# Nanobody swaps against a carboxymuconolactone decarboxylase-like protein

This site on a bacterial carboxymuconolactone decarboxylase-like domain-containing protein mixes aromatic side chains, acids, arginines and exposed backbone. The chemical problem is to cover a partly greasy surface while giving its polar groups suitable partners. All structures and outcomes here are computed, and none is measured.

Target sequence: MQEMRSHFGDAADKWIGAIHDIYPEFAKVNVEFPFGELYRRDVVDDKTRELCTVAALTVQGFALPELKVHVKGALNTGSSRAEILEIITQMIAYCGFPAATNALLATKEAFDELDAAS

Starting nanobody: QVQLVESGGGLVQPGGSLRLSCAASGFSFSRRTMNWVRQPPGKGLEWVSGINGNGDRTTYADSVEGRFTIIRDNDKKMVYLQMTSLKTEDTAVYYCARYRPYPFGPLYEHEGQGTQVTVSS

Predicted starting complex, target first:
């Protein structure tokens, strides 16, 4: 009989562990809603989801560590570096130059981290 | 309900080859990025390879690039991992997993029991 299990990548596991140490109910909700509800929906492919997430985090302007994670996720789900940069560039129209520039700089950091690891 | 069933593992000597299979059901397979992850003895899970929904982009961990090939067949809802030039460090339980975005890092959701690969002389 198969058992259903979920595993986070190393960074996500550490983050969830830290949240759990502070308040287990927050960690529970933080995992159960996206995992049990949101990402069980099957209408949109993973590439589209990640590019939309990159756009949303660019416009928010304050979640740059999370943006770097989703830039790497967009690459892993099939987006090119050029496609990611074009999405961020498009967001100038929706969040202005300061937020889009900060997103661009954070994206360069994510690319540099991947290049250094290879 | 979602099912991922891995098979094709076994005992091989260093330098050998294996092909792992994963049968998927219960979700829109062609819309999901699929991955292989592995758990070496006494270690945590590590990502091995990924393939996007339509199959035109593949990614590999540095430790397996050039030796492993990920393939998918959307008509049969299958993912494969063709492994060649196997090393003792490739010994692990291998799982196929769906990629799931998560705000603080990638989530690799695996449903099956995995398939054991043992590389030993």
């Amino acid at each position: 009989m198969q058992e259903m299990r979920s595993h986070f990548g190393d960074a996500a596991d550490k983050w969830i562990g830290a949240i759990h140490d502070i308040y287990p109910e927050f960690a529970k909700v933080n995992v159960e809603f996206p995992f049990g509800e949101l990402y069980r929906r099957d209408v949109v492919d993973d590439k589209t989801r990640e590019l939309c997430t990159v756009a949303a985090l660019t416009v928010q302007g304050f979640a740059l560590p999370e943006l770097k994670v989703h830039v790497k996720g967009a690459l892993n789900t099939g987006s090119s570096r050029a496609e990611i940069l074009e999405i961020i560039t498009q967001m100038i129209a929706y969040c202005g130059f300061p937020a889009a520039t900060n997103a661009l700089l954070a994206t360069k950091e994510a690319f540099d981290e991947l290049d250094a690891a290879s | 309900q979602v099912q991922l069933v891995e098979s094709g593992g076994g005992l091989v000597q260093p330098g050998g080859s294996l092909r792992l299979s994963c049968a998927a059901s219960g979700f829109s397979f062609s819309r999901r990025t699929m991955n292989w992850v592995r758990q070496p003895p006494g270690k945590g899970l590590e990502w091995v390879s990924g393939i996007n929904g339509n199959g035109d982009r593949t990614t590999y961990a540095d430790s397996v690039e050039g030796r492993f090939t990920i393939i998918r067949d959307n008509d049969k809802k299958m993912v494969y991992l063709q492994m060649t030039s196997l090393k003792t460090e490739d010994t692990a339980v291998y799982y196929c997993a769906r990629y799931r975005p998560y705000p603080f890092g990638p989530l690799y959701e695996h449903e099956g029991q995995g398939t054991q690969v043992t590389v030993s002389s």

Numbering is sequential along each chain, with no antibody scheme. Each candidate carries swaps in the binder and is compared with the reference, the best design so far.

## Arg31Gln + Phe104Ser

Carrying Arg31Gln + Phe104Ser, the binder is predicted to interact more weakly than the starting reference. Binder Arg31 hydrogen-bonds to the backbone of target Asp42 and Val43, while Phe104 rests against target Trp15 and Glu66. The candidate has no reliable modelled placement, so the cost cannot be traced to either swap.

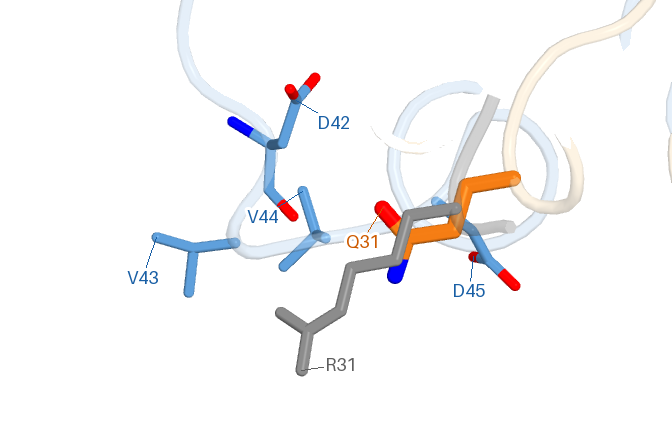
Arg31Gln beside target Asp42, Val43, Val44 and Asp45, with the old side chain gray, the new one orange and target residues blue. Throughout, dashed lines are the polar contacts of just the one model drawn; some don't hold up in repeat predictions, and the text doesn't count them.

## Phe27Lys + Phe104Val

The change is Phe27Lys + Phe104Val, and the predicted hold is looser. Binder Phe27 only grazes target Asp42, whereas Phe104 lies against target Trp15. Valine may be too short to replace that ring, but the swaps are not separated and the new geometry is uncertain.

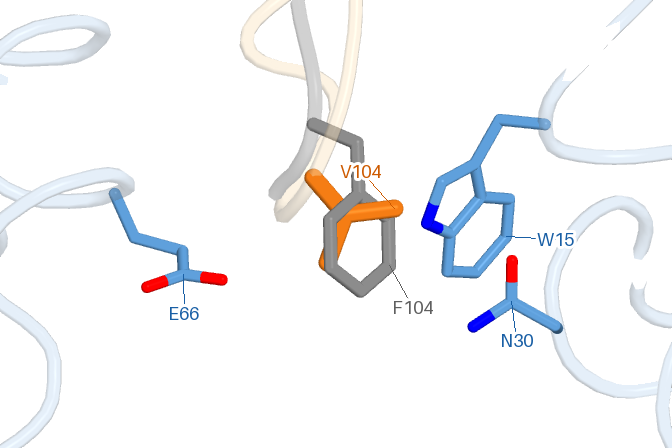
Phe104Val with target Trp15, Asn30 and Glu66.

## Ser28Ile

For the Ser28Ile variant, computed binding strength persists, and the reference stays. Isoleucine keeps serine's packing and hydrogen bond with target Asp42. That bond uses the binder's backbone, which probably explains why the hydroxyl is dispensable.

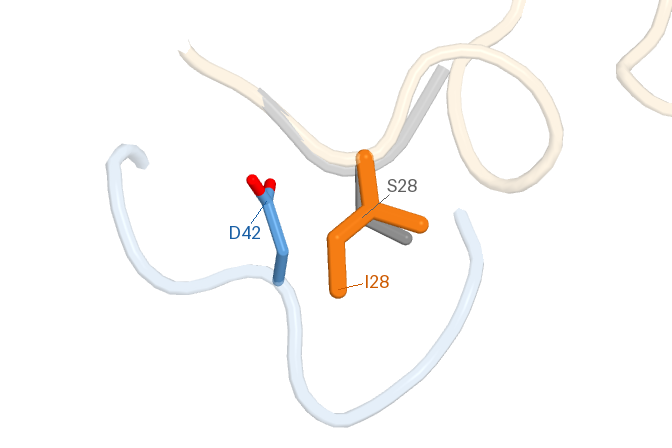
Ser28Ile with target Asp42.

## Ser28Thr + Phe104Ala

With Ser28Thr + Phe104Ala, the modelled interaction is weaker than the reference's. Threonine is a conservative replacement beside target Asp42, while alanine removes the ring that meets target Trp15. The missing ring is the likelier cause, though no dependable structure confirms this.

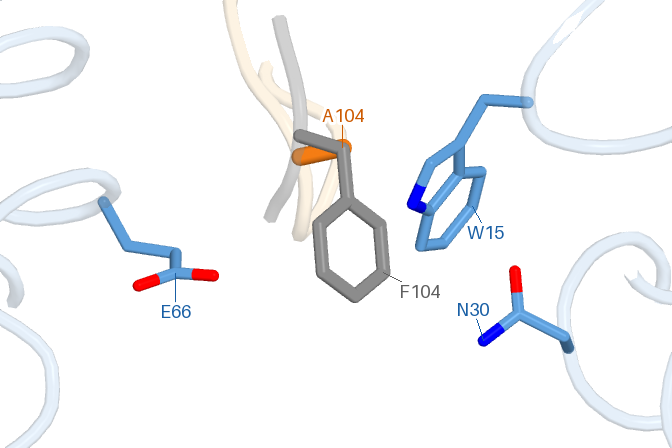
Phe104Ala with target Trp15, Asn30 and Glu66.

## Arg57Tyr + Tyr102Phe

Swapping in Arg57Tyr + Tyr102Phe leaves the predicted hold neither tighter nor looser, and the pair is not kept. Binder Tyr57 still touches target Gly78 but lacks arginine's bond to the Ser79 backbone. Binder Phe102 sits against target Ala12, Ile16 and Val31, without tyrosine's bonds to Asn30 and His70. Either these bonds add little or the swaps offset each other.

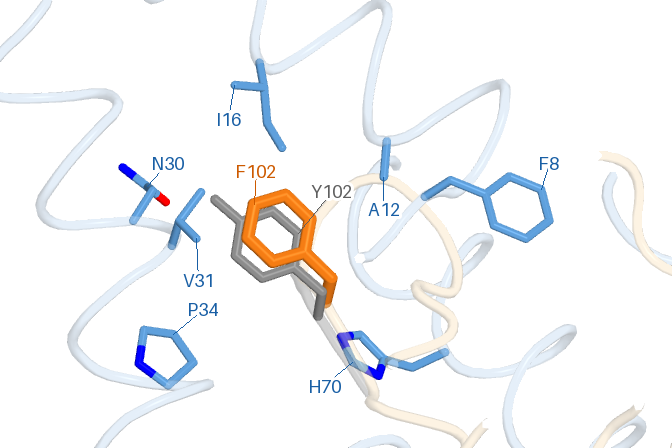
Tyr102Phe among target Phe8, Ala12, Ile16, Asn30, Val31, Pro34 and His70.

## Glu109Ala

For Glu109Ala, expected binding strength shrinks. The binder's glutamate leans on target Phe35 and forms a salt bridge with Arg40. Alanine cannot pair with a charge, a plausible cause, although this candidate's bound arrangement is unresolved.

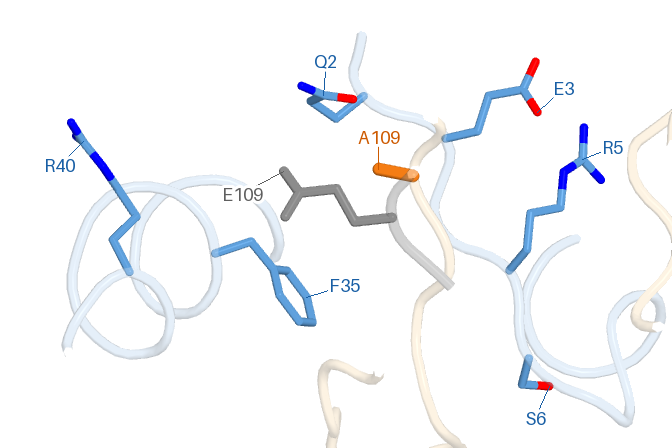
Glu109Ala near target Arg5, Ser6, Phe35 and Arg40.

## Gly105Glu

Carrying Gly105Glu, the binder forms a weaker predicted interaction than the reference. The glycine just brushes target Ala12 and Val69, and the glutamate cannot be placed with confidence. It may crowd the site or disfavor a loop shape that glycine allows.

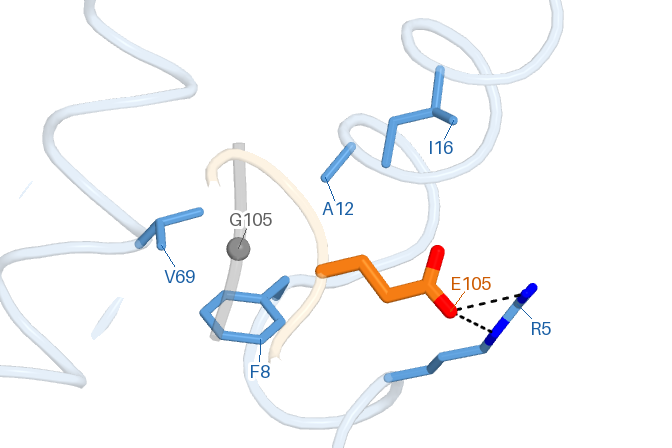
Gly105Glu near target Arg5, Phe8, Ala12, Ile16 and Val69.

## Ser28Lys + Phe104Ile

The change is Ser28Lys + Phe104Ile, and the computed hold loosens. No trustworthy pose shows what becomes of the contacts with target Asp42, Trp15 and Glu66. Every candidate lacking binder Phe104 falls behind, suggesting that the ring matters, but each also carries another swap.

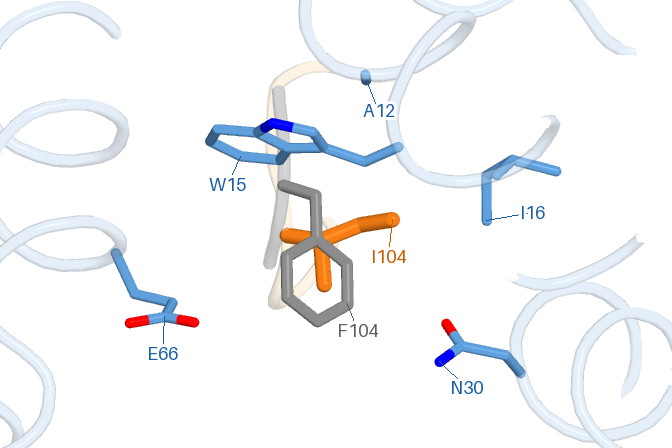
Phe104Ile with target Ala12, Trp15, Ile16, Asn30 and Glu66.

## Arg57Gly

For Arg57Gly, predicted binding strength holds about level, and the reference is unchanged. Arginine's packing on target Gly78 and its bond to the Ser79 backbone disappear, and glycine makes no lasting contact. This side chain apparently contributes little.

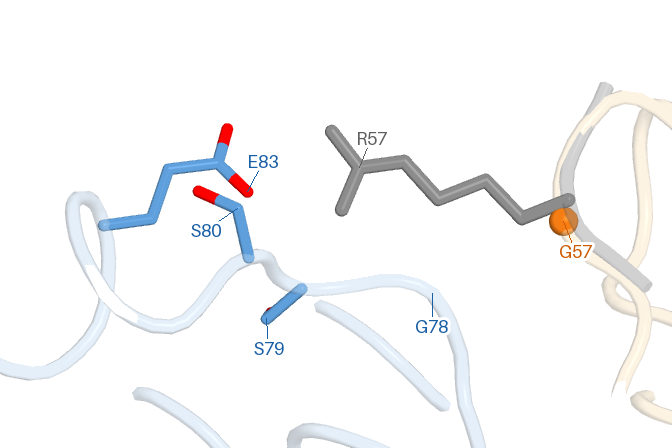
Arg57Gly near target Gly78, Ser79, Ser80 and Glu83.

## Ser28Ile + Arg100Leu

Carrying Ser28Ile + Arg100Leu, the binder forms a stronger predicted interaction and becomes the reference. Binder Arg100 lies against target Phe35 and Tyr39 and bonds to the Tyr39 backbone, but brings its positive charge close to target Arg40. Leucine gives up the bond and keeps the Tyr39 packing.

Since Ser28Ile alone is neutral, Arg100Leu probably supplies the gain, by covering an aromatic surface without charge repulsion. Both swaps carry forward.

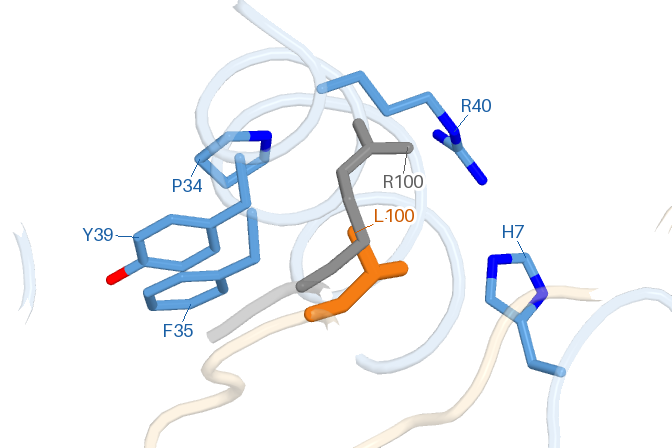
Arg100Leu with target His7, Pro34, Phe35, Tyr39 and Arg40.

## Pro101Tyr

The swap is Pro101Tyr, and the modelled hold is looser. Tyrosine retains proline's contacts with target Tyr39 and Glu50, reaches Arg49 and His70, and hydrogen-bonds to Thr53. These additions do not explain the decline. Losing proline's rigidity may matter, as may the lost contacts of binder Glu109 and His110 with target His7 and Arg5.

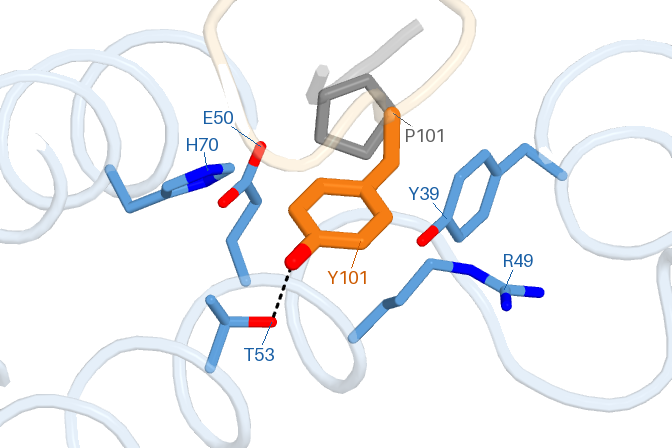
Pro101Tyr among target Tyr39, Arg49, Glu50, Thr53 and His70.

## Arg57Lys

For the Arg57Lys variant, expected binding strength persists, and arginine stays. Lysine touches target Asn76 in place of Leu75 and Gly78, and drops the bond to the Leu75 backbone. As with glycine, the position looks tolerant.

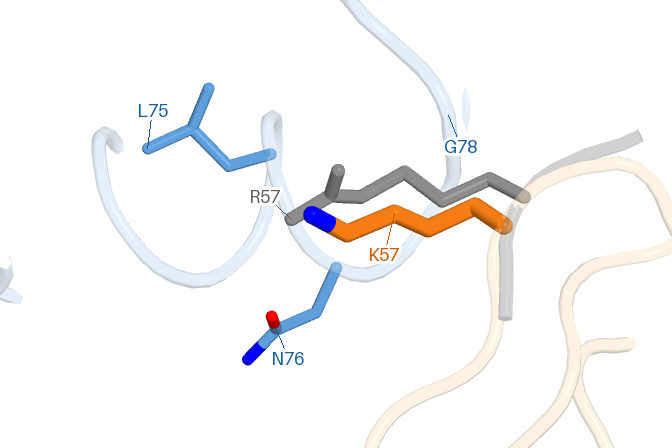
Arg57Lys with target Leu75, Asn76 and Gly78.

## Leu107Val

With Leu107Val, the computed interaction is stronger, and this candidate becomes the reference. Leucine contacts target His7, Phe8 and Ala12, while valine contacts His7 and Phe35. The backbone of binder Pro103 also gains a hydrogen bond to target His70. The shorter hydrophobic side chain may let the loop settle more comfortably.

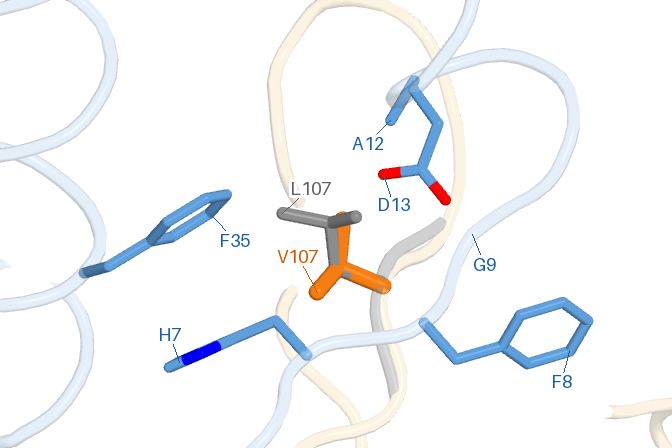
Leu107Val near target His7, Phe8, Ala12 and Phe35.

## Tyr99Thr

The change is Tyr99Thr, and the predicted hold slackens. Tyrosine hydrogen-bonds to target Glu50 and lies against both Glu50 and Thr77. Threonine keeps no steady contact, presumably because its hydroxyl sits on too short a side chain to span the gap.

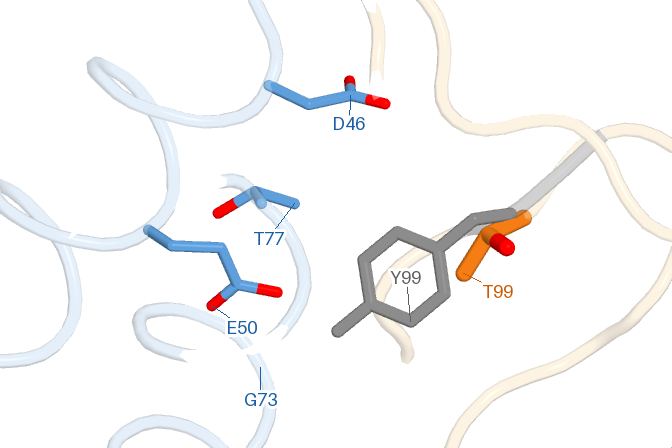
Tyr99Thr with target Asp46, Glu50, Gly73 and Thr77.

## Glu109Asp

For Glu109Asp, modelled binding strength shrinks. Both acids form a salt bridge with target Arg40, but aspartate trades glutamate's packing and hydrogen bond with target His7 for a bond to Ser6. Charge alone seems insufficient, and glutamate's extra reach probably counts.

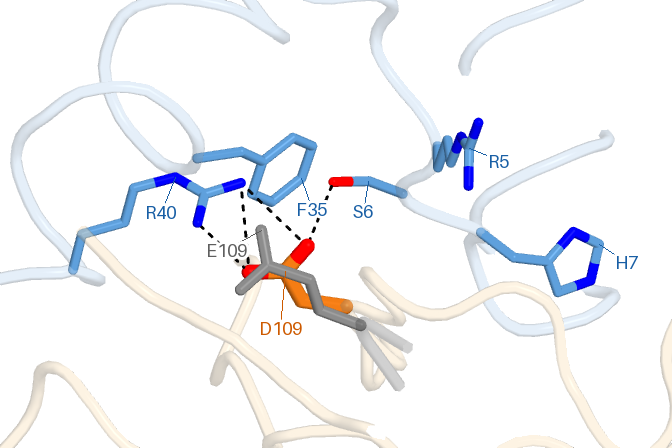
Glu109Asp with target Arg5, Ser6, His7, Phe35 and Arg40.

## Pro103Phe

Carrying Pro103Phe, the binder forms a far stronger predicted interaction and becomes the reference. The backbone bond to target His70 survives, and the new ring packs against target Ala63 and Glu66. Binder Phe104 exchanges target Glu66 for Ile19, while binder Asn52 gains a bond to the backbone of target Thr77. The gain plausibly comes from covering more surface and giving the neighboring ring a greasier partner.

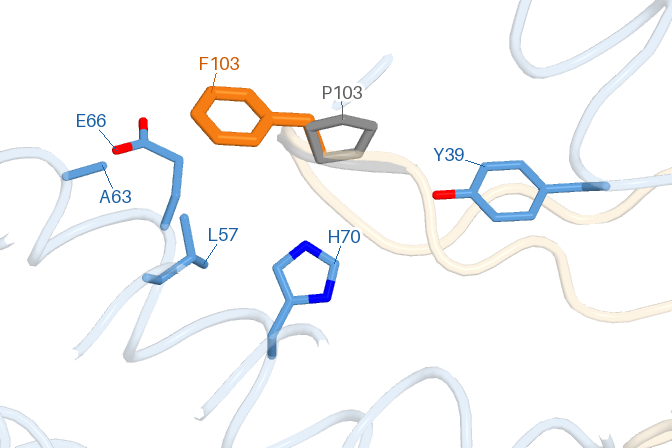
Pro103Phe among target Tyr39, Leu57, Ala63, Glu66 and His70.

## Asn52Gln + Tyr108Phe

The change is Asn52Gln + Tyr108Phe, and the computed hold is far looser. Glutamine touches target Thr77 and Gly78 but loses asparagine's bond to the Thr77 backbone. Binder Phe108 preserves tyrosine's contacts with target Phe8, while binder Phe103 shifts from target Ala63 and Glu66 to Pro34 and Tyr39. The lost bond and shifted ring may both contribute, but neither swap is tested alone.

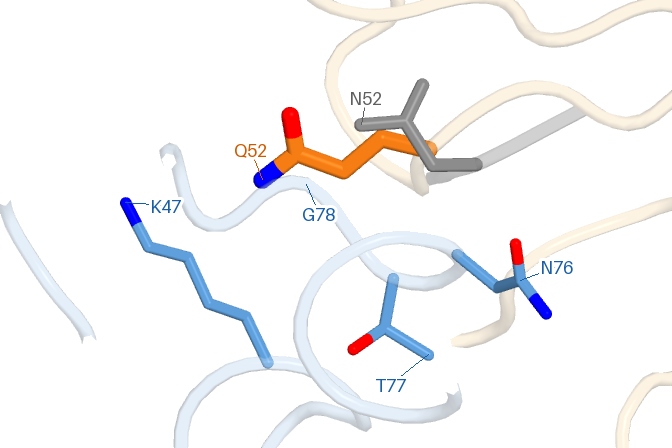
Asn52Gln near target Lys47, Asn76, Thr77 and Gly78.

## Glu109Asp alongside Phe103

For Glu109Asp on the current reference, predicted binding strength shrinks sharply. Here glutamate forms a salt bridge with target Arg5 and a hydrogen bond with His7, whereas aspartate merely touches Ser6. Losing the salt bridge as well may explain why the same swap costs more this time.

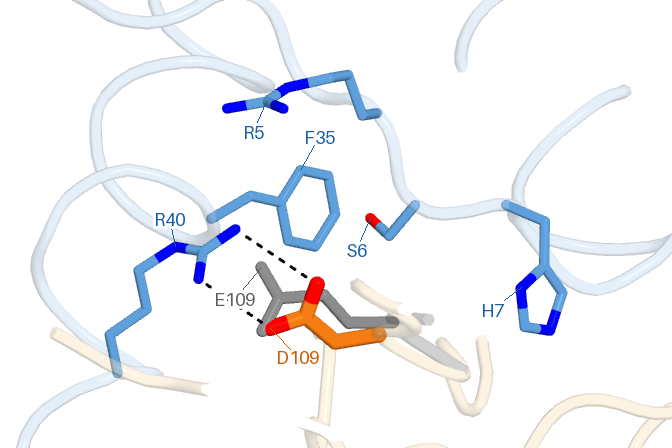
Glu109Asp beside target Arg5, Ser6, His7, Phe35 and Arg40.

## Thr33Tyr

With Thr33Tyr, the modelled interaction is weaker than the reference's. Tyrosine keeps the backbone bond to target Asp46 and adds packing on Asp46, Asn76 and Thr77. However, binder Asn52 loses its bond to target Thr77, and binder Phe103 leaves target Ala63 and Glu66. The added bulk seems to displace more useful contacts.

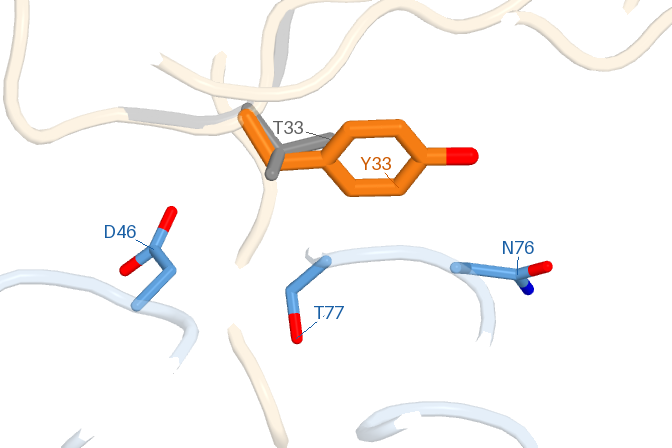
Thr33Tyr with target Asp46, Asn76 and Thr77.

## Ser28Ile + Arg100Leu + Pro103Phe + Leu107Val

The best design of the series carries these four swaps. It is predicted to bind far better than the start, with a confidently modelled interface.

Final sequence: QVQLVESGGGLVQPGGSLRLSCAASGFIFSRRTMNWVRQPPGKGLEWVSGINGNGDRTTYADSVEGRFTIIRDNDKKMVYLQMTSLKTEDTAVYYCARYLPYFFGPVYEHEGQGTQVTVSS

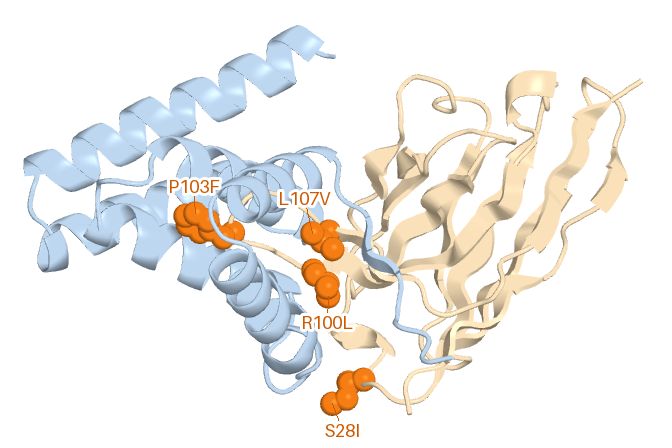
The whole final complex, with the target pale blue, the binder pale orange and side chains that differ from the start as orange spheres.

## What this target wants from a binder

The predictions favor a largely hydrophobic stretch in the binder's long loop. That means uncharged Leu100 against target Phe35 and Tyr39, aromatic Phe103 against target Ala63 and Glu66, and compact Val107 against target His7 and Phe35. A ring at binder position 104, meeting target Trp15 and Ile19, is probably needed too. Binder position 102 packs a ring near target Ile16, with no clear preference for tyrosine over phenylalanine.

Polar side chains are favored when they reach their partners: binder Tyr99 to target Glu50, binder Glu109 to target His7 and a nearby arginine, and possibly binder Asn52 to the backbone of target Thr77. Binder Arg31 and Arg32 engage the target's acidic stretch from Asp42 to Asp46, and binder Tyr108 and His110 pair backbones with the target strand at Phe8 and Ser6, though these roles are not tested individually. Binder position 57 is tolerant, and position 28 accepts serine or isoleucine.

In the binder, the predictions argue against a positive charge at 100, shorter side chains at 99 or 109, glutamate in place of Gly105, and tyrosine in place of Thr33 or Pro101. Added bulk appears to help only where it leaves the most useful surrounding contacts in place.